# Nanobody swaps against a Halobacterial output domain-containing protein

The target was the Halobacterial output domain-containing protein from a Chloroflexota bacterium.

Target sequence: MFHYERESRTTHSECYVVENESGSRARVDLHYASPLVYATLCVPESWAEEDVQDVIADVDDRYALTADPLRDDLIVTVWRGQEVGVYSQEDGGADD

Starting nanobody, numbered sequentially: QVQLVESGGGLVQAGGSLRLSCAASGATNNLRSMTWFRQAPGKEREFVAAVSRSGDETTYLPSVKGRFTISRDNAKNTVYLQMSSLKPEDTAVYYCGGRILLDGEQTYMRWYWGQGTQVTVSS

The predicted pose of the binder on its target:
């Protein structure tokens, strides 16, 4: 039902874009602080509570399990919203 | 509350097979993945195998991969561990664990545990 694409990974963190069948996108950031895993999940307003719960379970089963099978809790903070932009230090499209 | 009850343990010769079962009852609606752990006397608990709620994804401790198979039957709320080619070092109490989604003021995934079933592998 959901497609997961990893955007980044460090020694103690991962970030995924989550896409539903309609192409609508959510984001989950994971922080591994054994024995806990902390996640921030941002989902569009249109996603039902059941979709949010399914994404949380998928993340726990696929990514948290693999990274720390003996983890105690996955603690999730959920926000509703949409990506408004990606900001960086580089000037857009300028020749240097 | 969720209750998890393991069964199927026993004494078996090296090279033999056993099938463990873990039946879940009670408020199982929020039960997600299921996991087997084991603990030998004087040792820390060790992850053995896990299966996702759908049954489509499995993960194994490397030393048991190819010998053990985890599966689940969601209609029966039961998870299984088929153990083959058993070795004396597999001797332990095997615990079933379930990951439960709790959703209130904060959202958590956490463990519920069974009482365990003894597996003893003689040489």
């Amino acid at each position: 039902m959901f497609h997961y694409e990893r955007e980044s990974r460090t020694t103690h963190s991962e970030c995924y874009v989550v896409e539903n069948e309609s192409g609508s996108r959510a984001r989950v950031d994971l922080h591994y602080a054994s024995p806990l895993v902390y996640a921030t999940l941002c989902v569009p307003e249109s996603w039902a509570e059941e979709d949010v719960q399914d994404v949380i379970a998928d993340v726990d089963d696929r990514y948290a399990l693999t990274a720390d099978p003996l983890r105690d809790d996955l603690i999730v903070t959920v926000w509703r919203g949409q990506e408004v932009g990606v900001y960086s230090q580089e000037d857009g499209g300028a020749d240097d | 509350q969720v209750q998890l009850v393991e069964s199927g343990g026993g004494l078996v010769q090296a090279g033999g097979s056993l099938r463990l079962s873990c039946a879940a009852s009670g408020a199982t609606n929020n039960l997600r993945s299921m996991t087997w752990f084991r603990q030998a006397p004087g040792k820390e608990r060790e992850f053995v195998a896990a299966v996702s709620r759908s049954g489509d994804e499995t993960t194994y401790l490397p030393s048991v991969k190819g010998r053990f198979t985890i599966s689940r039957d969601n209609a029966k709320n039961t998870v299984y561990l088929q153990m083959s080619s058993l070795k004396p070092e597999d001797t332990a109490v095997y615990y079933c664990g379930g990951r439960i989604l709790l959703d209130g003021e904060q959202t958590y995934m956490r463990w519920y545990w069974g009482q365990g079933t003894q597996v003893t592998v003689s040489s």

All structures and changes in binding came from computation, and none was measured.

## CDR3 side chains

The first variant was Met109Ala in the binder's CDR3. Met109 had rested against target Ile56, Asp60 and Leu74, sharing a backbone hydrogen bond with Leu74. The variant was predicted to bind far worse than the starting design, which remained the current lead. No reliable pose emerged. Alanine can make the same backbone bond, so lost side-chain packing was the likely cause.

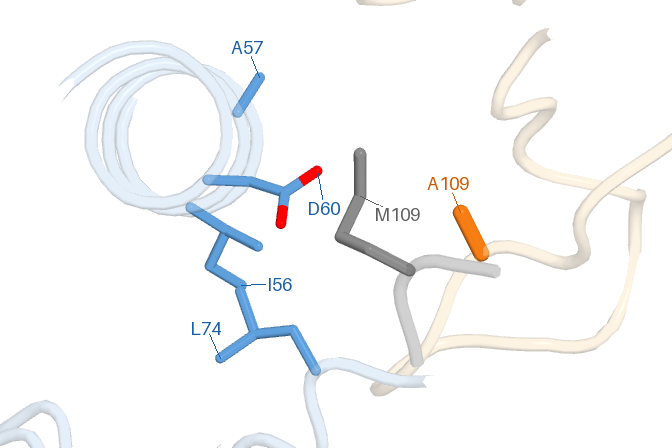
Met109Ala overlaid on the earlier pose, with the old side chain gray, the new one orange and target Ile56, Ala57, Asp60 and Leu74 blue. Here and below, any dashes link polar atoms that lie close in one sampled model; the text goes by what most predictions agree on, which may be fewer bonds.

Leu101Val shortened a CDR3 side chain that lay against Gln53 on the target's helix. Predicted binding was far worse. The complex could not be placed with confidence; perhaps valine, branching close to the backbone, fell short of the helix.

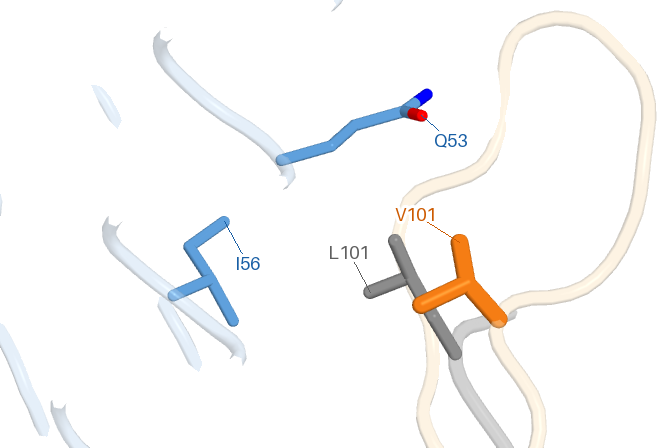
Leu101Val overlaid on the earlier pose, beside target Gln53 and Ile56.

Leu101Phe came with Arg110Ile. Leu101 had touched target Gln53, and Arg110 had formed a salt bridge with target Asp73. The pair was predicted to bind worse and gave no dependable pose. The bulkier ring, the lost charge pairing or both could have been responsible.

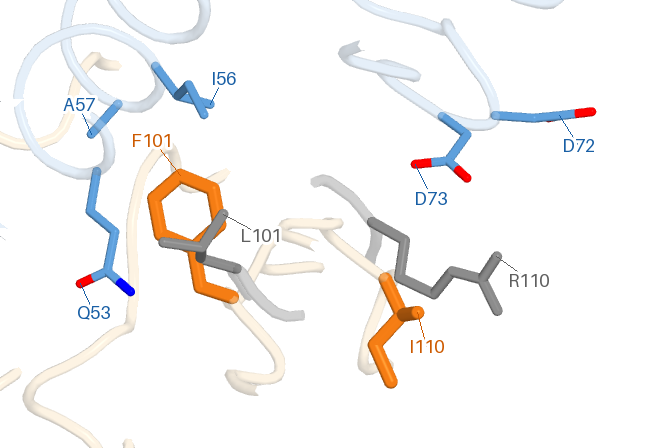
Leu101Phe and Arg110Ile near target Gln53, Ile56, Asp72 and Asp73.

Next, Leu101Phe was paired with Tyr108Thr, replacing residues that leaned on target Gln53 and Ile75, respectively. Modelled binding was far worse, with an uncertain pose. Threonine may have covered the hydrophobic Ile75 poorly, though neither swap was tested alone.

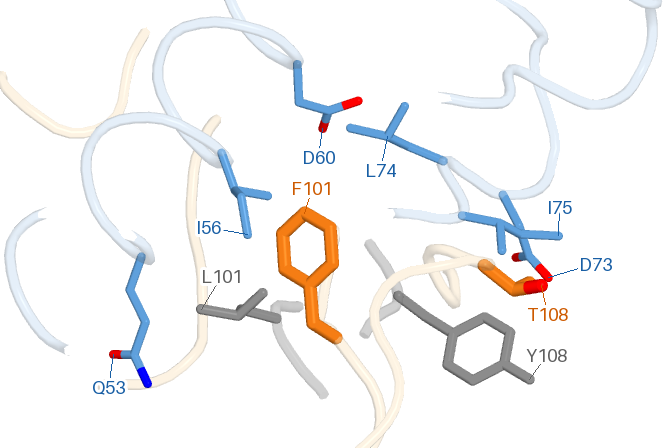
Leu101Phe and Tyr108Thr overlaid on the earlier pose, near target Gln53, Ile56 and Ile75.

## CDR1 and CDR2 along the helix

Arg32Ser and Glu57Asp changed CDR1 and CDR2 together. Arg32 had made a salt bridge with target Asp54 and touched target Ala57, while binder Glu57 had paired with target Arg62. The variant was predicted to bind worse. No trustworthy pose was available, but removing one charge and shortening the other's reach plausibly weakened these bridges.

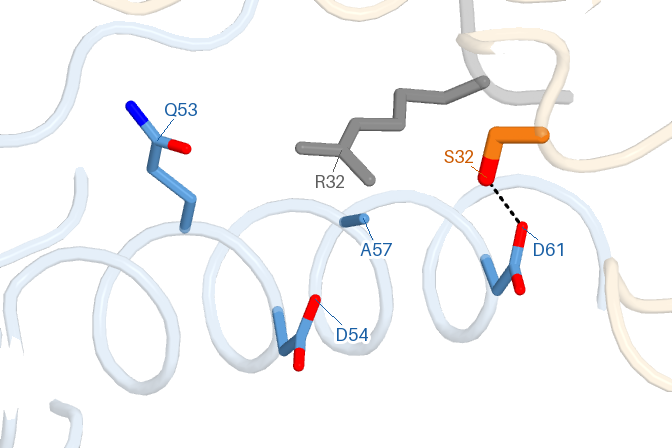
Arg32Ser beside target Gln53, Asp54, Ala57 and Asp61.

Ser52Asn altered a CDR2 residue that only grazed target Asp61. It was predicted to bind better and became the current lead. Asparagine also just brushed Asp61, so the contacts did not explain the gain.

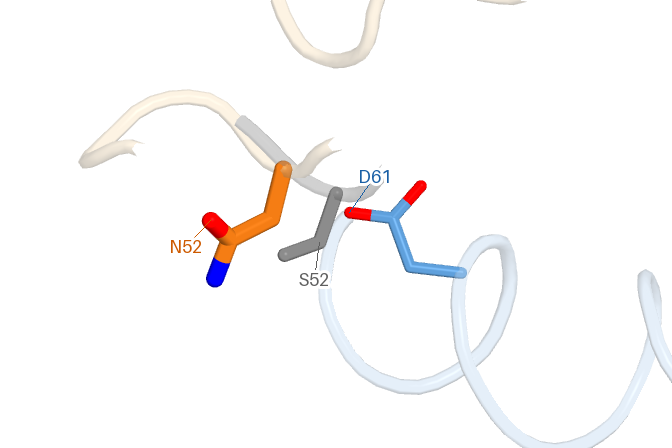
Ser52Asn beside target Asp61.

## CDR3 along the strand and loop

Thr107Ile was combined with Met109Ala. The old residues had made backbone hydrogen bonds with target Val76 and Leu74, respectively, and Met109 had also reached the helix. Binding was predicted to be far worse than for the current lead, and the pose was unresolved. Met109Ala had been very costly alone, making it the likelier cause.

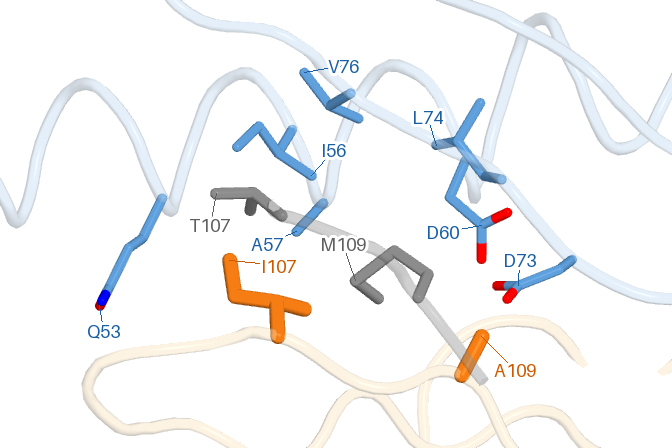
Met109Ala and Thr107Ile near target Ile56, Asp60, Leu74 and Val76.

Trp111Gln replaced a CDR3 ring that lay against target Asp72 and hydrogen-bonded to the backbone of target Arg71. Predicted to bind better, this variant became the current lead. Glutamine only skimmed target Arg71, Asp72 and Asp73. Elsewhere, binder Phe37 gained contact with target Pro69, while binder Thr59 and Met109 lost target Leu65 and Asp60, respectively. A smaller, neutral polar residue may have suited this charged loop, but the contacts offered no clear explanation.

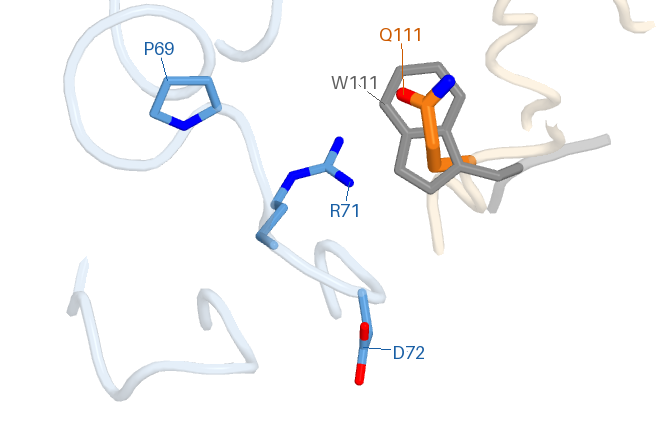
Trp111Gln beside target Pro69, Arg71 and Asp72.

Thr107Ile returned, now with Met109Ile. Thr107 had sat against target Val76, and Met109 against target Ile56, Ala57 and Leu74. Predicted binding was better, and both swaps were carried forward. Ile107 kept the Val76 contact, and the backbone bonds to the strand persisted. Ile109 nestled against target Ile56, Asp60 and Leu74, adding a hydrogen bond from its backbone to target Arg71. Isoleucine is hydrophobic and favors extended strands, which probably suited this edge, although the swaps' contributions could not be separated.

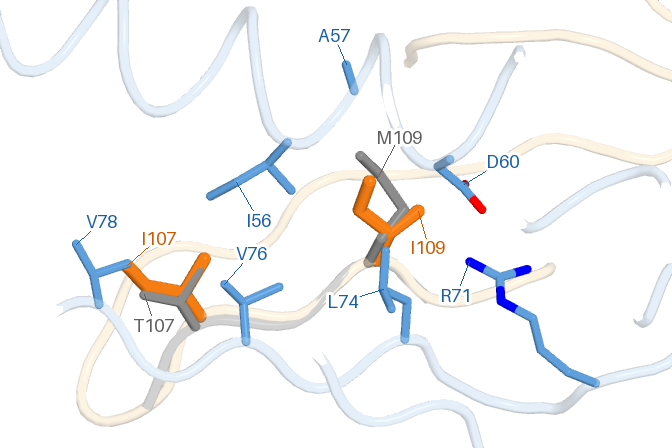
Met109Ile and Thr107Ile near target Ile56, Asp60, Arg71, Leu74 and Val76.

## Across the CDR loops

Arg32Gly, Ser54Asp and Ile109Gly were made together. Arg32 had bridged to target Asp54, Ile109 had sat between the target's helix and strand, and binder Ser54 had no consistent partner. The variant was predicted to bind far worse and yielded no credible pose. The glycines removed contacting side chains and may have loosened the loops, while the acidic helix may have repelled the added aspartate.

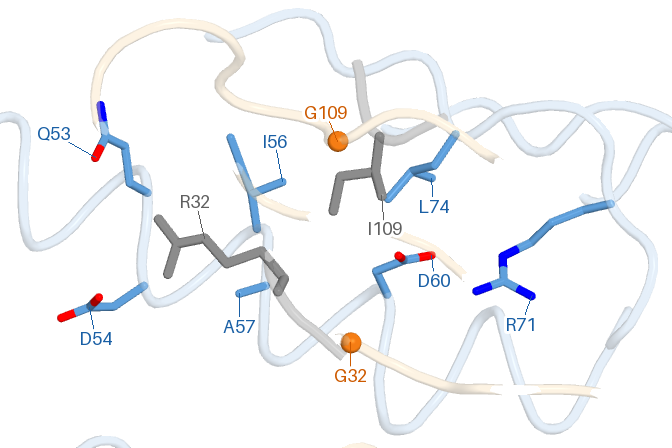
Ile109Gly and Arg32Gly near target Asp54, Ile56, Ala57, Asp60 and Leu74.

Tyr108His, Arg110Lys and Gln111Asn followed. Tyr108 had covered target Ile75, Arg110 had bridged to target Asp73, and Gln111 had shared a backbone bond with target Asp72. Computed binding was worse. His108 kept Ile75 and hydrogen-bonded to Asp73, and Asn111 added a bond to the backbone of target Arg71, but Lys110 touched Asp73 without a salt bridge. Binder Glu57 also lost its bridge to target Arg62, and binder Ala50 replaced Phe47 against target Leu65. The lost charge pairs may have outweighed the new hydrogen bonds.

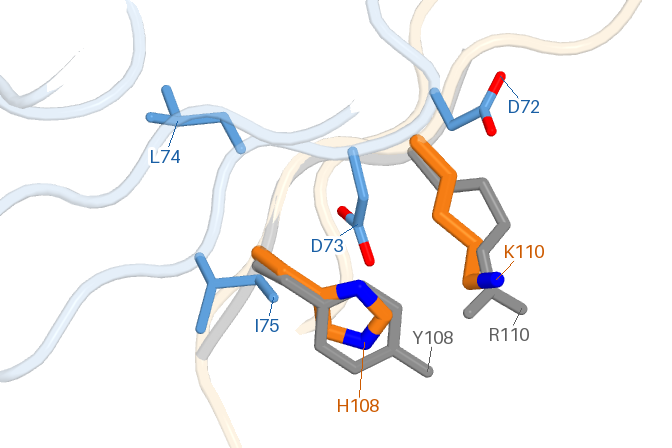
Tyr108His and Arg110Lys beside target Asp72, Asp73, Leu74 and Ile75.

Arg32Gly was then tried with the reversal Asn52Ser. Arg32 had engaged target Asp54 and Ala57, whereas Asn52 had scarcely reached target Asp61. The prediction was for far worse binding, without a settled pose. Losing the salt bridge probably mattered, but the variant also undid an earlier gain.

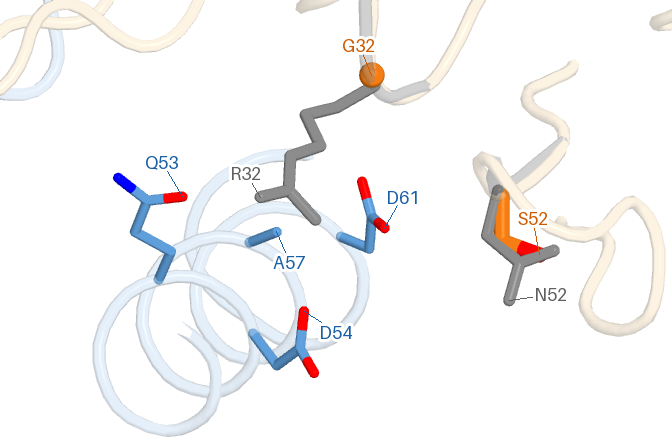
Arg32Gly and Asn52Ser overlaid on the earlier pose, near target Asp54, Ala57 and Asp61.

Glu57Trp arrived with Leu102Tyr and Gln106Arg. Glu57 had paired with target Arg62, Leu102 had no lasting target contact, and Gln106 had lightly touched target Ile75. This variant was predicted to bind better and became the current lead. Trp57 lay against target Asp61 and Arg62, Tyr102 remained without a steady partner, and Arg106 still only grazed Ile75. Binder Arg32 gained a hydrogen bond to target Gln53. The broad ring may have more than repaid the lost salt bridge, though the other swaps could also have contributed.

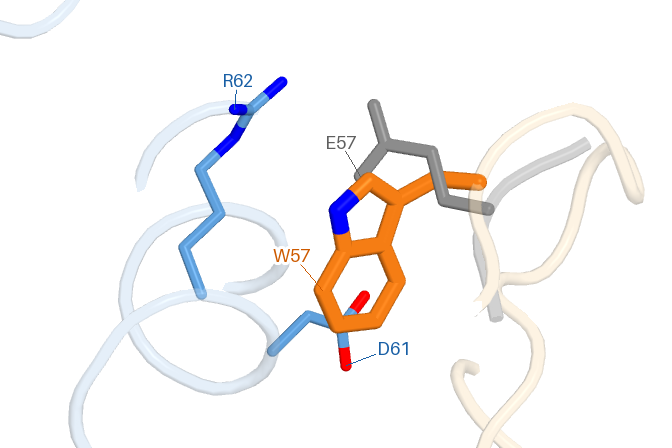
Glu57Trp beside target Asp61 and Arg62.

## CDR3 between helix and loop

Ile109Phe enlarged the binder side chain seated among target Ile56, Asp60 and Leu74. It was predicted to bind far worse. Phenylalanine kept Asp60 and Leu74, and its backbone bonded to target Arg71, but it touched target Ala57 instead of Ile56. Together with the alanine result, this suggested a pocket sized for a medium aliphatic side chain.

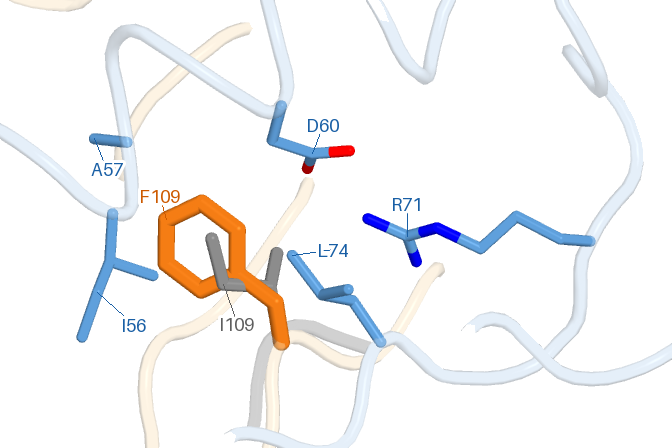
Ile109Phe among target Ile56, Ala57, Asp60, Arg71 and Leu74.

Gln111Lys put a positive charge where the binder had paired its backbone with target Asp72. Modelled binding came out far worse. Lysine nevertheless formed a salt bridge with Asp72 and hydrogen bonds with target Leu70, Arg71 and Asp73, while binder Trp113 lost contact with Leu70. That lost packing, or the cost of stripping water from charged groups, may have outweighed the new bonds.

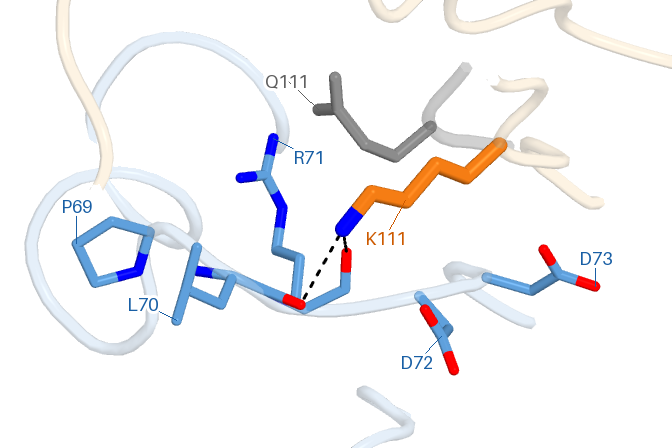
Gln111Lys beside target Pro69, Leu70, Arg71, Asp72 and Asp73.

Leu101Lys replaced a side chain that now rested on target Gln53 and Ile56. The variant was predicted to bind far worse. Lysine hydrogen-bonded to Gln53 but gave up the packing. Binder Arg32 lost target Asp54 and Ala57, and binder Asp103 lost its bond to Gln53. The charge apparently disturbed a patch that favored leucine's shape and hydrophobicity.

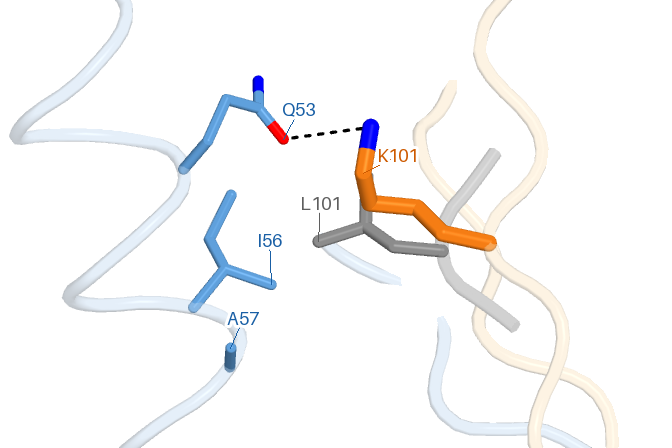
Leu101Lys beside target Gln53, Ile56 and Ala57.

## The whole interface

The best design carried Ser52Asn, Glu57Trp, Leu102Tyr, Gln106Arg, Thr107Ile, Met109Ile and Trp111Gln. It was predicted to bind far better than the start, with a confidently modelled interface.

Final sequence: QVQLVESGGGLVQAGGSLRLSCAASGATNNLRSMTWFRQAPGKEREFVAAVNRSGDWTTYLPSVKGRFTISRDNAKNTVYLQMSSLKPEDTAVYYCGGRILYDGERIYIRQYWGQGTQVTVSS

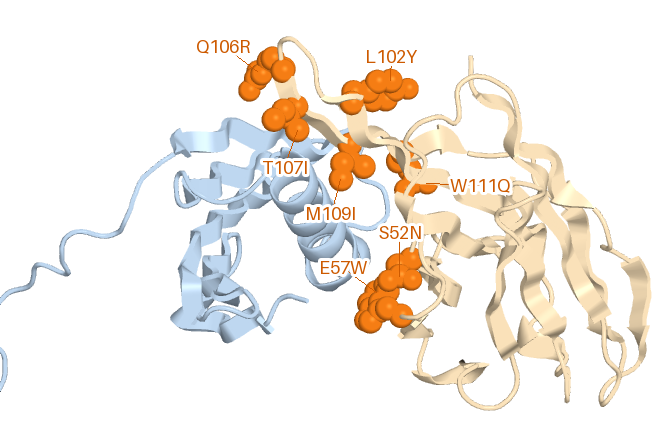
The final complex, with the target pale blue, the binder pale orange and side chains that differ from the start as orange spheres.

The predictions favored a CDR3 whose backbone paired with target Asp72, Leu74 and Val76. The clearest binder preferences were leucine at 101, a medium aliphatic residue at 109, neutral glutamine at 111 and asparagine at 52. Support for Arg32 and Arg110 opposite target aspartates, Ile107 and Tyr108 along the strand, and Trp57 on the helix came only from combined swaps. Binder Arg99 bridged to target Asp60, and framework Phe37, Phe47 and Trp113 covered target Leu65, Pro69 and Leu70, though none of these was varied.

The predictions disfavored a tiny or aromatic residue at 109, valine at 101, and lysine at 101 or 111. Overall, they favored preserving snug hydrophobic packing over adding polar bonds at its expense.